User: The target is a polyketide cyclase/dehydrase from Corynebacterium, with this sequence: MSFKTENSAAVTIHAGERAILGVVTDLERLPSWNPAFSFVSPPRADGSHALTVQKVLNGTIVAAASETSTGHVVDFEIDIPGLREHSSFLLESQLDGTTRVTHRIRQAGTLSAVIGQREAALVPGKRLARLARFLETES

The starting design is an 80-residue minibinder: SLFELFRELLARYRRAVREGGDPDAIFFRRMLLKKMAKVLRAAGVEDPALDDVLAEFADDAPYDEIPPFDPAEFAEYRRQ

A model of the two together, with the target as the first chain:
Amino acid sequence: MSFKTENSAAVTIHAGERAILGVVTDLERLPSWNPAFSFVSPPRADGSHALTVQKVLNGTIVAAASETSTGHVVDFEIDIPGLREHSSFLLESQLDGTTRVTHRIRQAGTLSAVIGQREAALVPGKRLARLARFLETES
Amino acid sequence: SLFELFRELLARYRRAVREGGDPDAIFFRRMLLKKMAKVLRAAGVEDPALDDVLAEFADDAPYDEIPPFDPAEFAEYRRQ
């Protein structure tokens, strides 16, 4: 793996931690809020899902949620031709009922060089904005 | 390697064009292949397939980055 990136962003979402957890762990719903993913299948026997990026790149996604001392972490592994992504959402409830959400994305593979550092750096913030919009308009 | 992935994706692009695939998917494939060809040429890879892609897609919109994955942003990017 000669090309790797790691980027993060954080935002406060006006929704409770449990609602956010339900959205980010429901992988079949991913295309509803992140249009970069055009399709996500029901789970396979091993817990993975088939996914399609921009109707062109087919791959897999796996998610796992765990409890932390301050909230929850949801970890993802995404694998498409030329790119593997390990990413996470850290959810931390705030006293006012909002949730601080930190999204970290690590990508590696031959397509990481093609994506470029400037575009890769923007992805966590774009995903968080899409997630926030979905949660704040669906409530 | 990036070149091996390029050849695979180029073959899939040619098939999609031949079979009349979805226009938005074809446009995304062209933009991706052009970017890959530019990166490979900058890395010193020499192959007729790179020259062919760069010549065939010469009039496609220039870009330094992969197009946005958001359909709304993609439609706006496509219009320029």

How does it sit on the target?

Advisor: Its first two helices cover a largely nonpolar surface. Binder L2, L5, K35 and M36 gather around target P81, T110, L111 and V114, while binder F28 and R29 lean on target V56. Further along, the backbone of binder P68 and F69 hydrogen-bonds to target Q54. Binder D22, E65, D70 and E73 form salt bridges with target K55, R118, R130 and K126, respectively. All structures and effects here come from comparing computed predictions, not from measurements.

User: Taking that as the current lead, what does I66V do?

Advisor: Computed binding is essentially unchanged, so the replacement is not kept. In the binder's loop, I66 only grazes target V114, I115 and E119. Valine, one carbon smaller, settles against the first two, with no evident benefit.

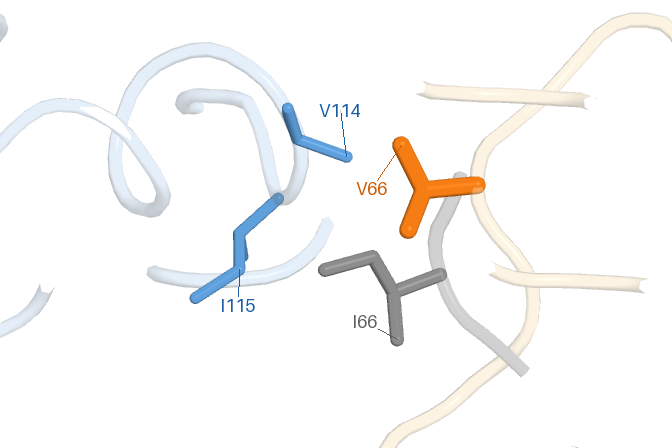
I66V beside target V114 and I115, with the old side chain gray, the new one orange and target residues blue. Throughout, dashed lines are the polar contacts of just the one model drawn; the text goes by what most predictions agree on, which may be fewer bonds.

User: What about D22Y with D64Q?

Advisor: Predicted affinity is much lower. Both replacements remove a negative charge from a binder loop. D22 pairs with target K55, whereas D64 has no stable partner, so the lost salt bridge is the likelier cause. That is an inference, since the mutant cannot be placed reliably.

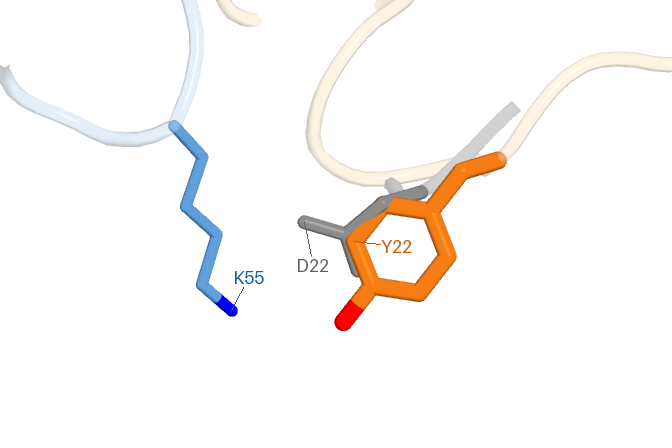
D22Y near target K55, overlaid on the current lead's pose.

User: And L2H together with F69H?

Advisor: The pair is predicted to weaken binding. Binder L2 rests on target T110 and V114, and binder F69 on target A36 and V53. Histidine is more polar than either and may suit these patches less well, but the mutant's position is uncertain and either replacement could be responsible.

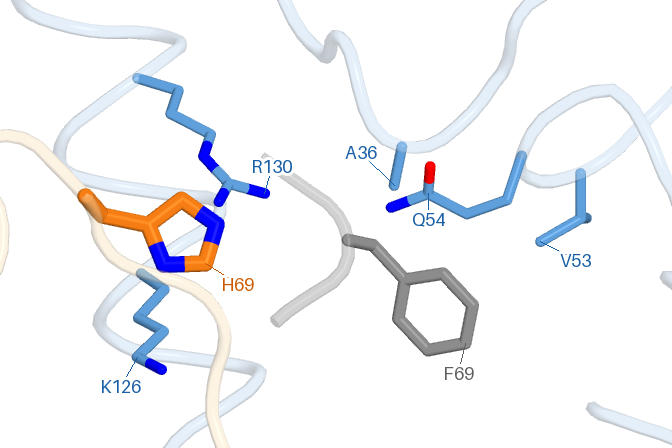
F69H superimposed on the current lead's pose, with target A36, V53, Q54, K126 and R130.

User: How does L2R with E73S fare?

Advisor: Computed binding goes down sharply, and no dependable pose emerges. Arginine puts a charge where the binder's leucine meets target V114, while serine cannot preserve the salt bridge from binder E73 to target K126. Both losses may contribute.

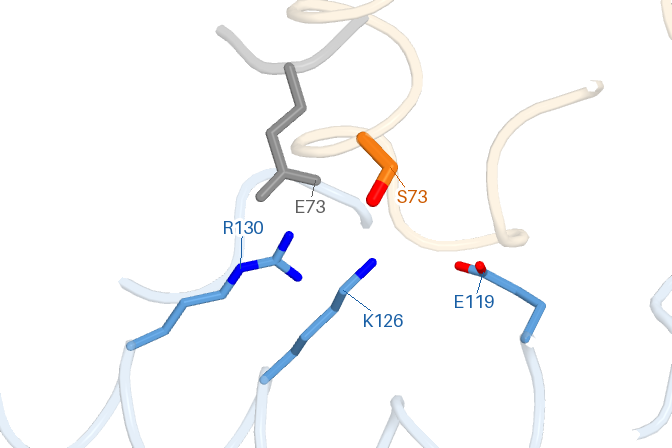
E73S set on the current lead's pose, near target E119, K126 and R130.

User: What happens with L2N alone?

Advisor: Predicted affinity is lower. The mutant's contacts are unresolved, but this time position 2 is isolated. Asparagine is close to leucine in size yet polar, which suggests that target T110 and V114 prefer a nonpolar neighbor, consistent with the histidine and arginine mutants.

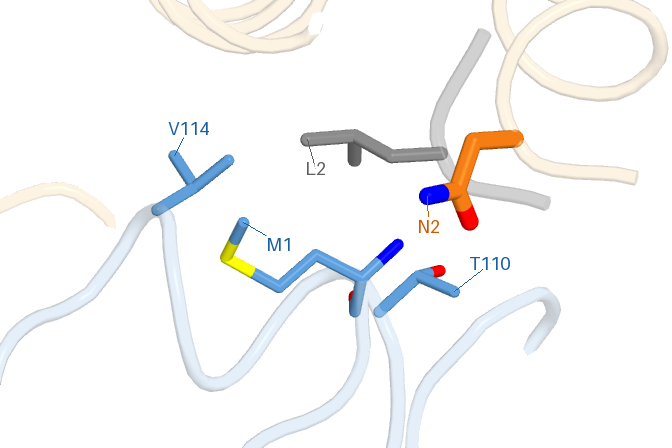
L2N with target M1, T110 and V114.

User: What about L5F plus A25R?

Advisor: They are predicted to weaken binding greatly. Binder L5, in the first helix, fits against target P81 and L111, and binder A25, in the second, lies just within reach of target K55 and V56. Both replacements add bulk, and arginine brings positive charge near a lysine. Crowding or repulsion is plausible, though there is no trustworthy pose to confirm either.

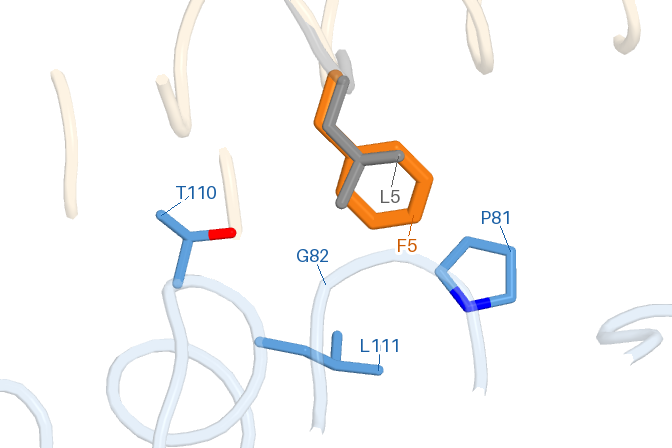
L5F among target P81, G82, T110 and L111.

User: And L5V with R29A?

Advisor: Computed binding goes down. Binder V5 still reaches target P81 but not L111, and binder A29 only brushes target V56, which the arginine lies against. Binder M36 also loses target L111. New contacts from binder L9 and R12 to target V56 apparently do not make up for the shorter side chains.

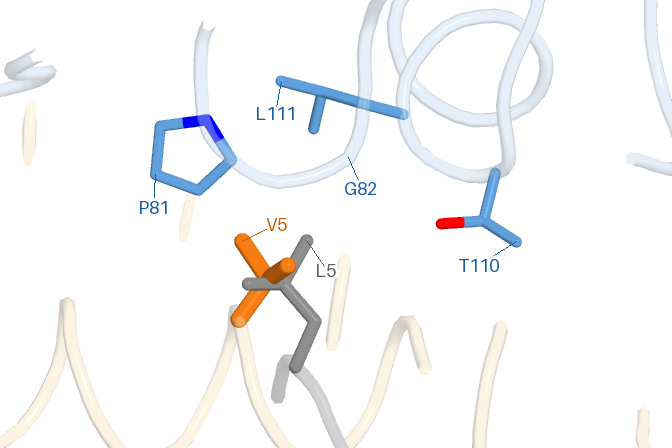
L5V beside target P81, G82, T110 and L111.

User: What do F28Y and V39M do?

Advisor: Predicted affinity is lower. In the binder's second helix, F28 lies against target Q54 and V56, while V39 skims target A113 and V114. The added hydroxyl or the longer methionine may fit poorly, but with the mutant's placement unsettled, the cause stays open.

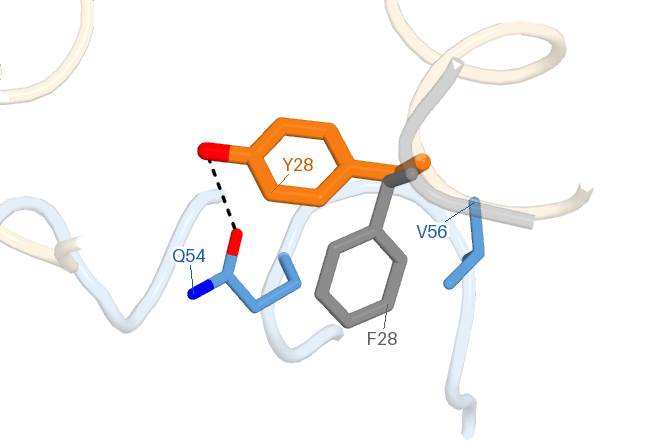
F28Y next to target Q54 and V56.

User: How about K35V?

Advisor: This replacement is predicted to weaken binding substantially. Binder K35 rests on target V114, a reminder that lysine offers a long hydrocarbon stem as well as a charge. Valine has less reach and is less comfortable in a helix. Either could matter, as the mutant has no well-defined pose.

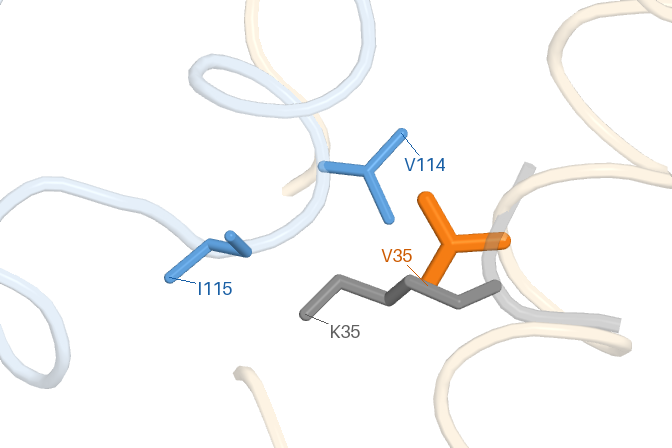
K35V with target V114 and I115.

User: What comes of A25W with M36Y?

Advisor: Computed binding falls steeply. Binder A25 sits at the edge of target K55 and V56, and the binder's flexible M36 nestles against target L111 and V114. Two large, rigid rings may keep the second helix from seating, although the resulting arrangement is unclear.

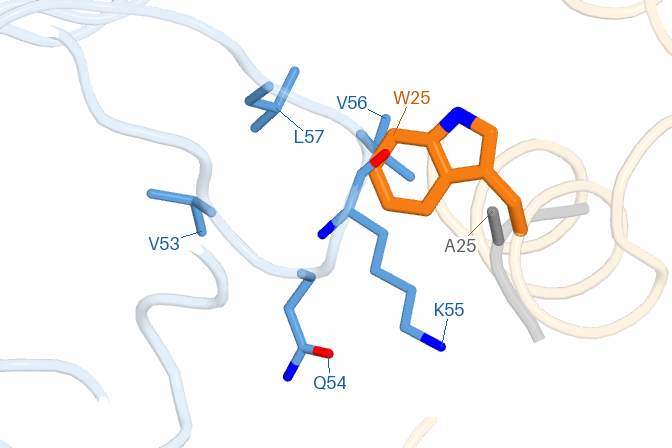
A25W overlaid on the current lead's pose, alongside target V53 through L57.

User: And L5K with P71I?

Advisor: Predicted affinity is far lower, with no reliable placement. Lysine at binder position 5 brings a charge to nonpolar target P81 and L111. Isoleucine displaces the proline in the binder's C-terminal helix that touches target P35. The two effects cannot be separated.

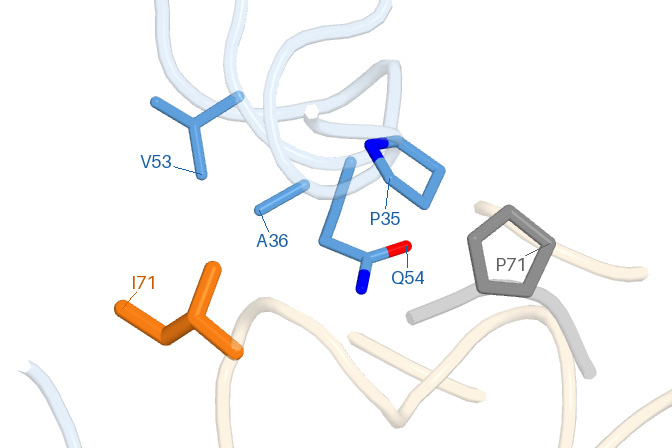
P71I on the current lead's pose, with target P35, A36, V53 and Q54.

User: What does P68F do?

Advisor: It is predicted to strengthen binding greatly, and this mutant becomes the current lead. Binder P68 offers a backbone hydrogen bond to target Q54. F68 keeps that, adds one to target E119, and lays its ring against target L57 and I115. Binder L32 also gains target L57, and the backbone of binder F69 bonds to target E119 and R130. Unlike proline, phenylalanine has a backbone NH to donate, so both backbone and side chain may help.

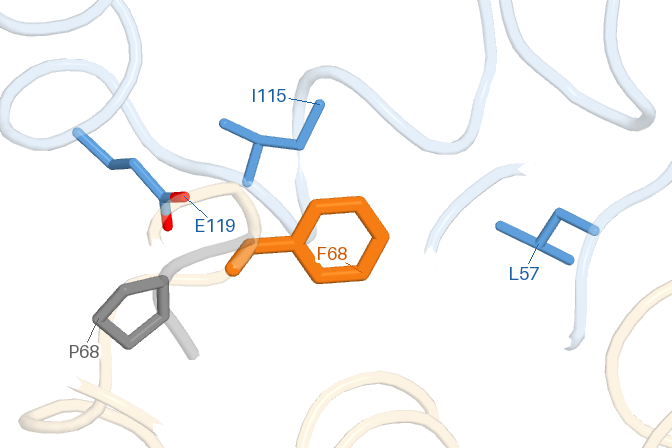
P68F with target L57, I115 and E119, the earlier binder overlaid on the new pose.

User: From there, what about R12Q and A72E?

Advisor: Computed binding stays about level, so the current lead stands. Neither binder R12 nor A72 has a consistent partner. Their replacements make only glancing contact, glutamine with target V56 and glutamate with target R133.

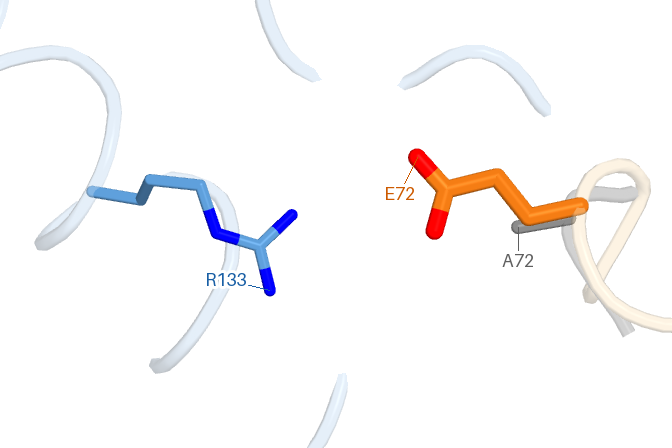
A72E near target R133.

User: How does L32A with P67V compare?

Advisor: Predicted affinity is much lower. Alanine probably cannot reach target L57 as binder L32 does. Binder P67 hardly meets target E119 and K126, but its ring may shape the loop. The mutant's pose is too uncertain to distinguish these explanations.

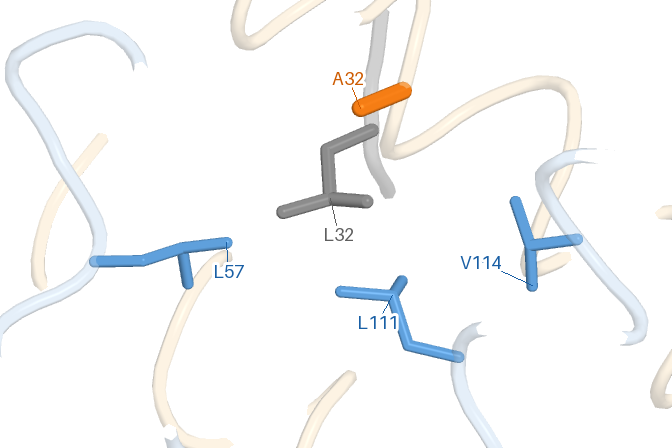
L32A with target L57, L111 and V114.

User: What about A72E with F74I?

Advisor: Computed binding goes up, making this the current lead. Neither original residue holds a target contact, but binder E72 now forms a salt bridge with target R133, and binder I74 brushes target Q54. Elsewhere, binder F28 gains target K55, binder F68 trades target I115 for Q54, and binder L5 loses target L111. The salt bridge is an appealing explanation, yet A72E brings no gain alongside R12Q, so the credit belongs to the pair.

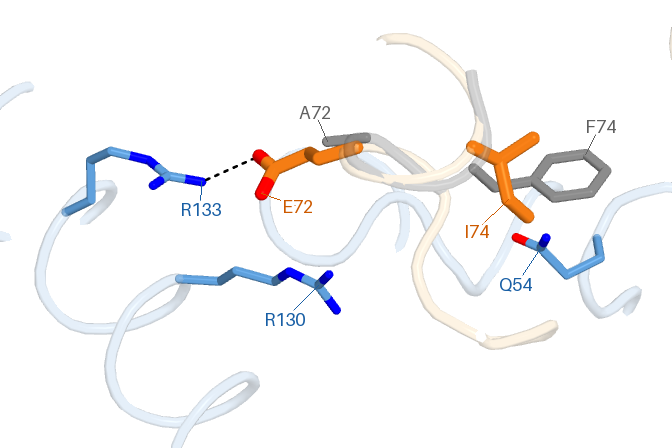
A72E and F74I with target Q54, R130 and R133.

User: And F68S with I74Y?

Advisor: They are predicted to weaken binding. Binder S68 touches target E119 and hydrogen-bonds to target K126, but lacks the phenylalanine's backbone bonds to target Q54 and E119. Binder Y74 finds no lasting partner, and binder D24 and F28 lose packing against target K55. A small polar residue may seat the loop differently, though the tyrosine could contribute.

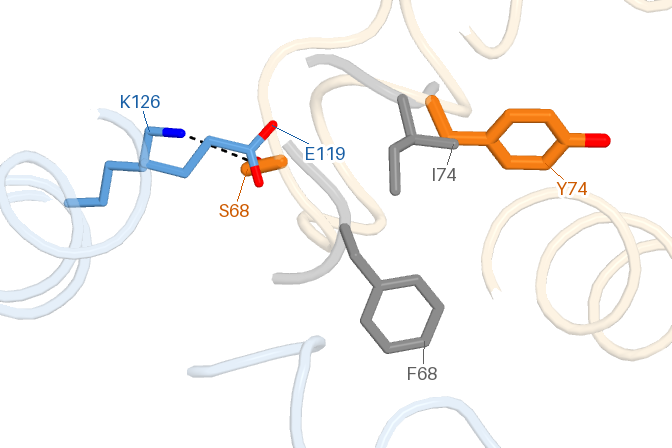
F68S and I74Y with target E119 and K126, the earlier binder superimposed on the new pose.

User: What happens with L5G and I74V?

Advisor: Computed binding drops a long way. Without a side chain, binder G5 loses target P81, and binder V74 gives up the faint contact with target Q54. Binder L9 and V39 also lose target L57 and A113, respectively. Glycine may both leave a gap and loosen the first helix, but its effect is not isolated.

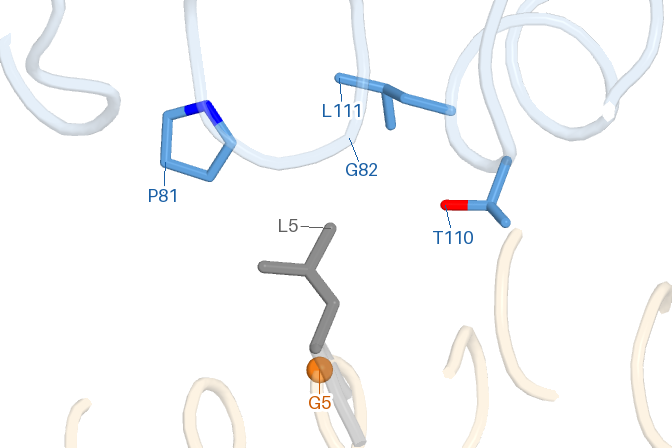
L5G near target P81, G82, T110 and L111.

User: How about R29L with F68L?

Advisor: Predicted affinity is higher, and the mutant becomes the current lead. Binder L29 covers target V56 as arginine does, but without a charge. Binder L68 keeps the backbone bonds to target Q54 and E119 while its packing shifts from target Q54 to I115. Binder R12 gains a hydrogen bond to the backbone of target V56, and binder F28 exchanges target K55 for L57. Leucine plausibly suits both nonpolar sites, though neither replacement can take sole credit.

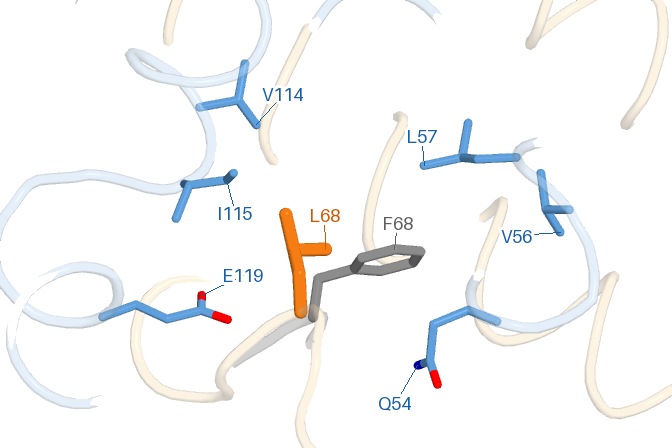
F68L among target Q54, V56, L57, V114, I115 and E119.

User: Which design ranks best overall?

Advisor: That last mutant, with predicted affinity far higher than the start's and a confidently modelled interface. It carries R29L, P68L, A72E and F74I: SLFELFRELLARYRRAVREGGDPDAIFFLRMLLKKMAKVLRAAGVEDPALDDVLAEFADDAPYDEIPLFDPEEIAEYRRQ

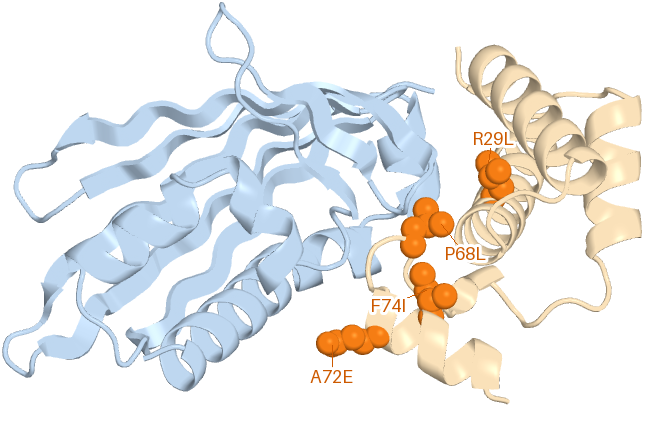
The whole final complex, target pale blue and binder pale orange, with side chains that differ from the start as orange spheres.

User: So what does this target want from a binder?

Advisor: The predictions favor a nonpolar center bordered by acidic residues. On the binder's helices, that means leucines at 2 and 5 against target T110, V114 and P81, long side chains at 35 and 36 over target V114, and hydrophobic residues at 28, 29 and 32 around target V56 and L57.

In the binder's loop, they favor leucine or phenylalanine at 68, with a backbone able to bond to target Q54 and E119. Binder F69 and P71 extend the packing to target V53 and P35. Around this center, binder D22 and D24 pair with target K55, and binder D70, E72 and E73 meet the basic patch of target K126, R130 and R133.

The clearest things to avoid, according to single replacements, are asparagine at binder position 2, valine at 35 and proline at 68. Less certainly, because the replacements come in pairs, the predictions also disfavor shrinking, enlarging or charging binder L5, adding bulk at 25 or 36, trimming 32, placing serine at 68, and removing the acids at 22 and 73.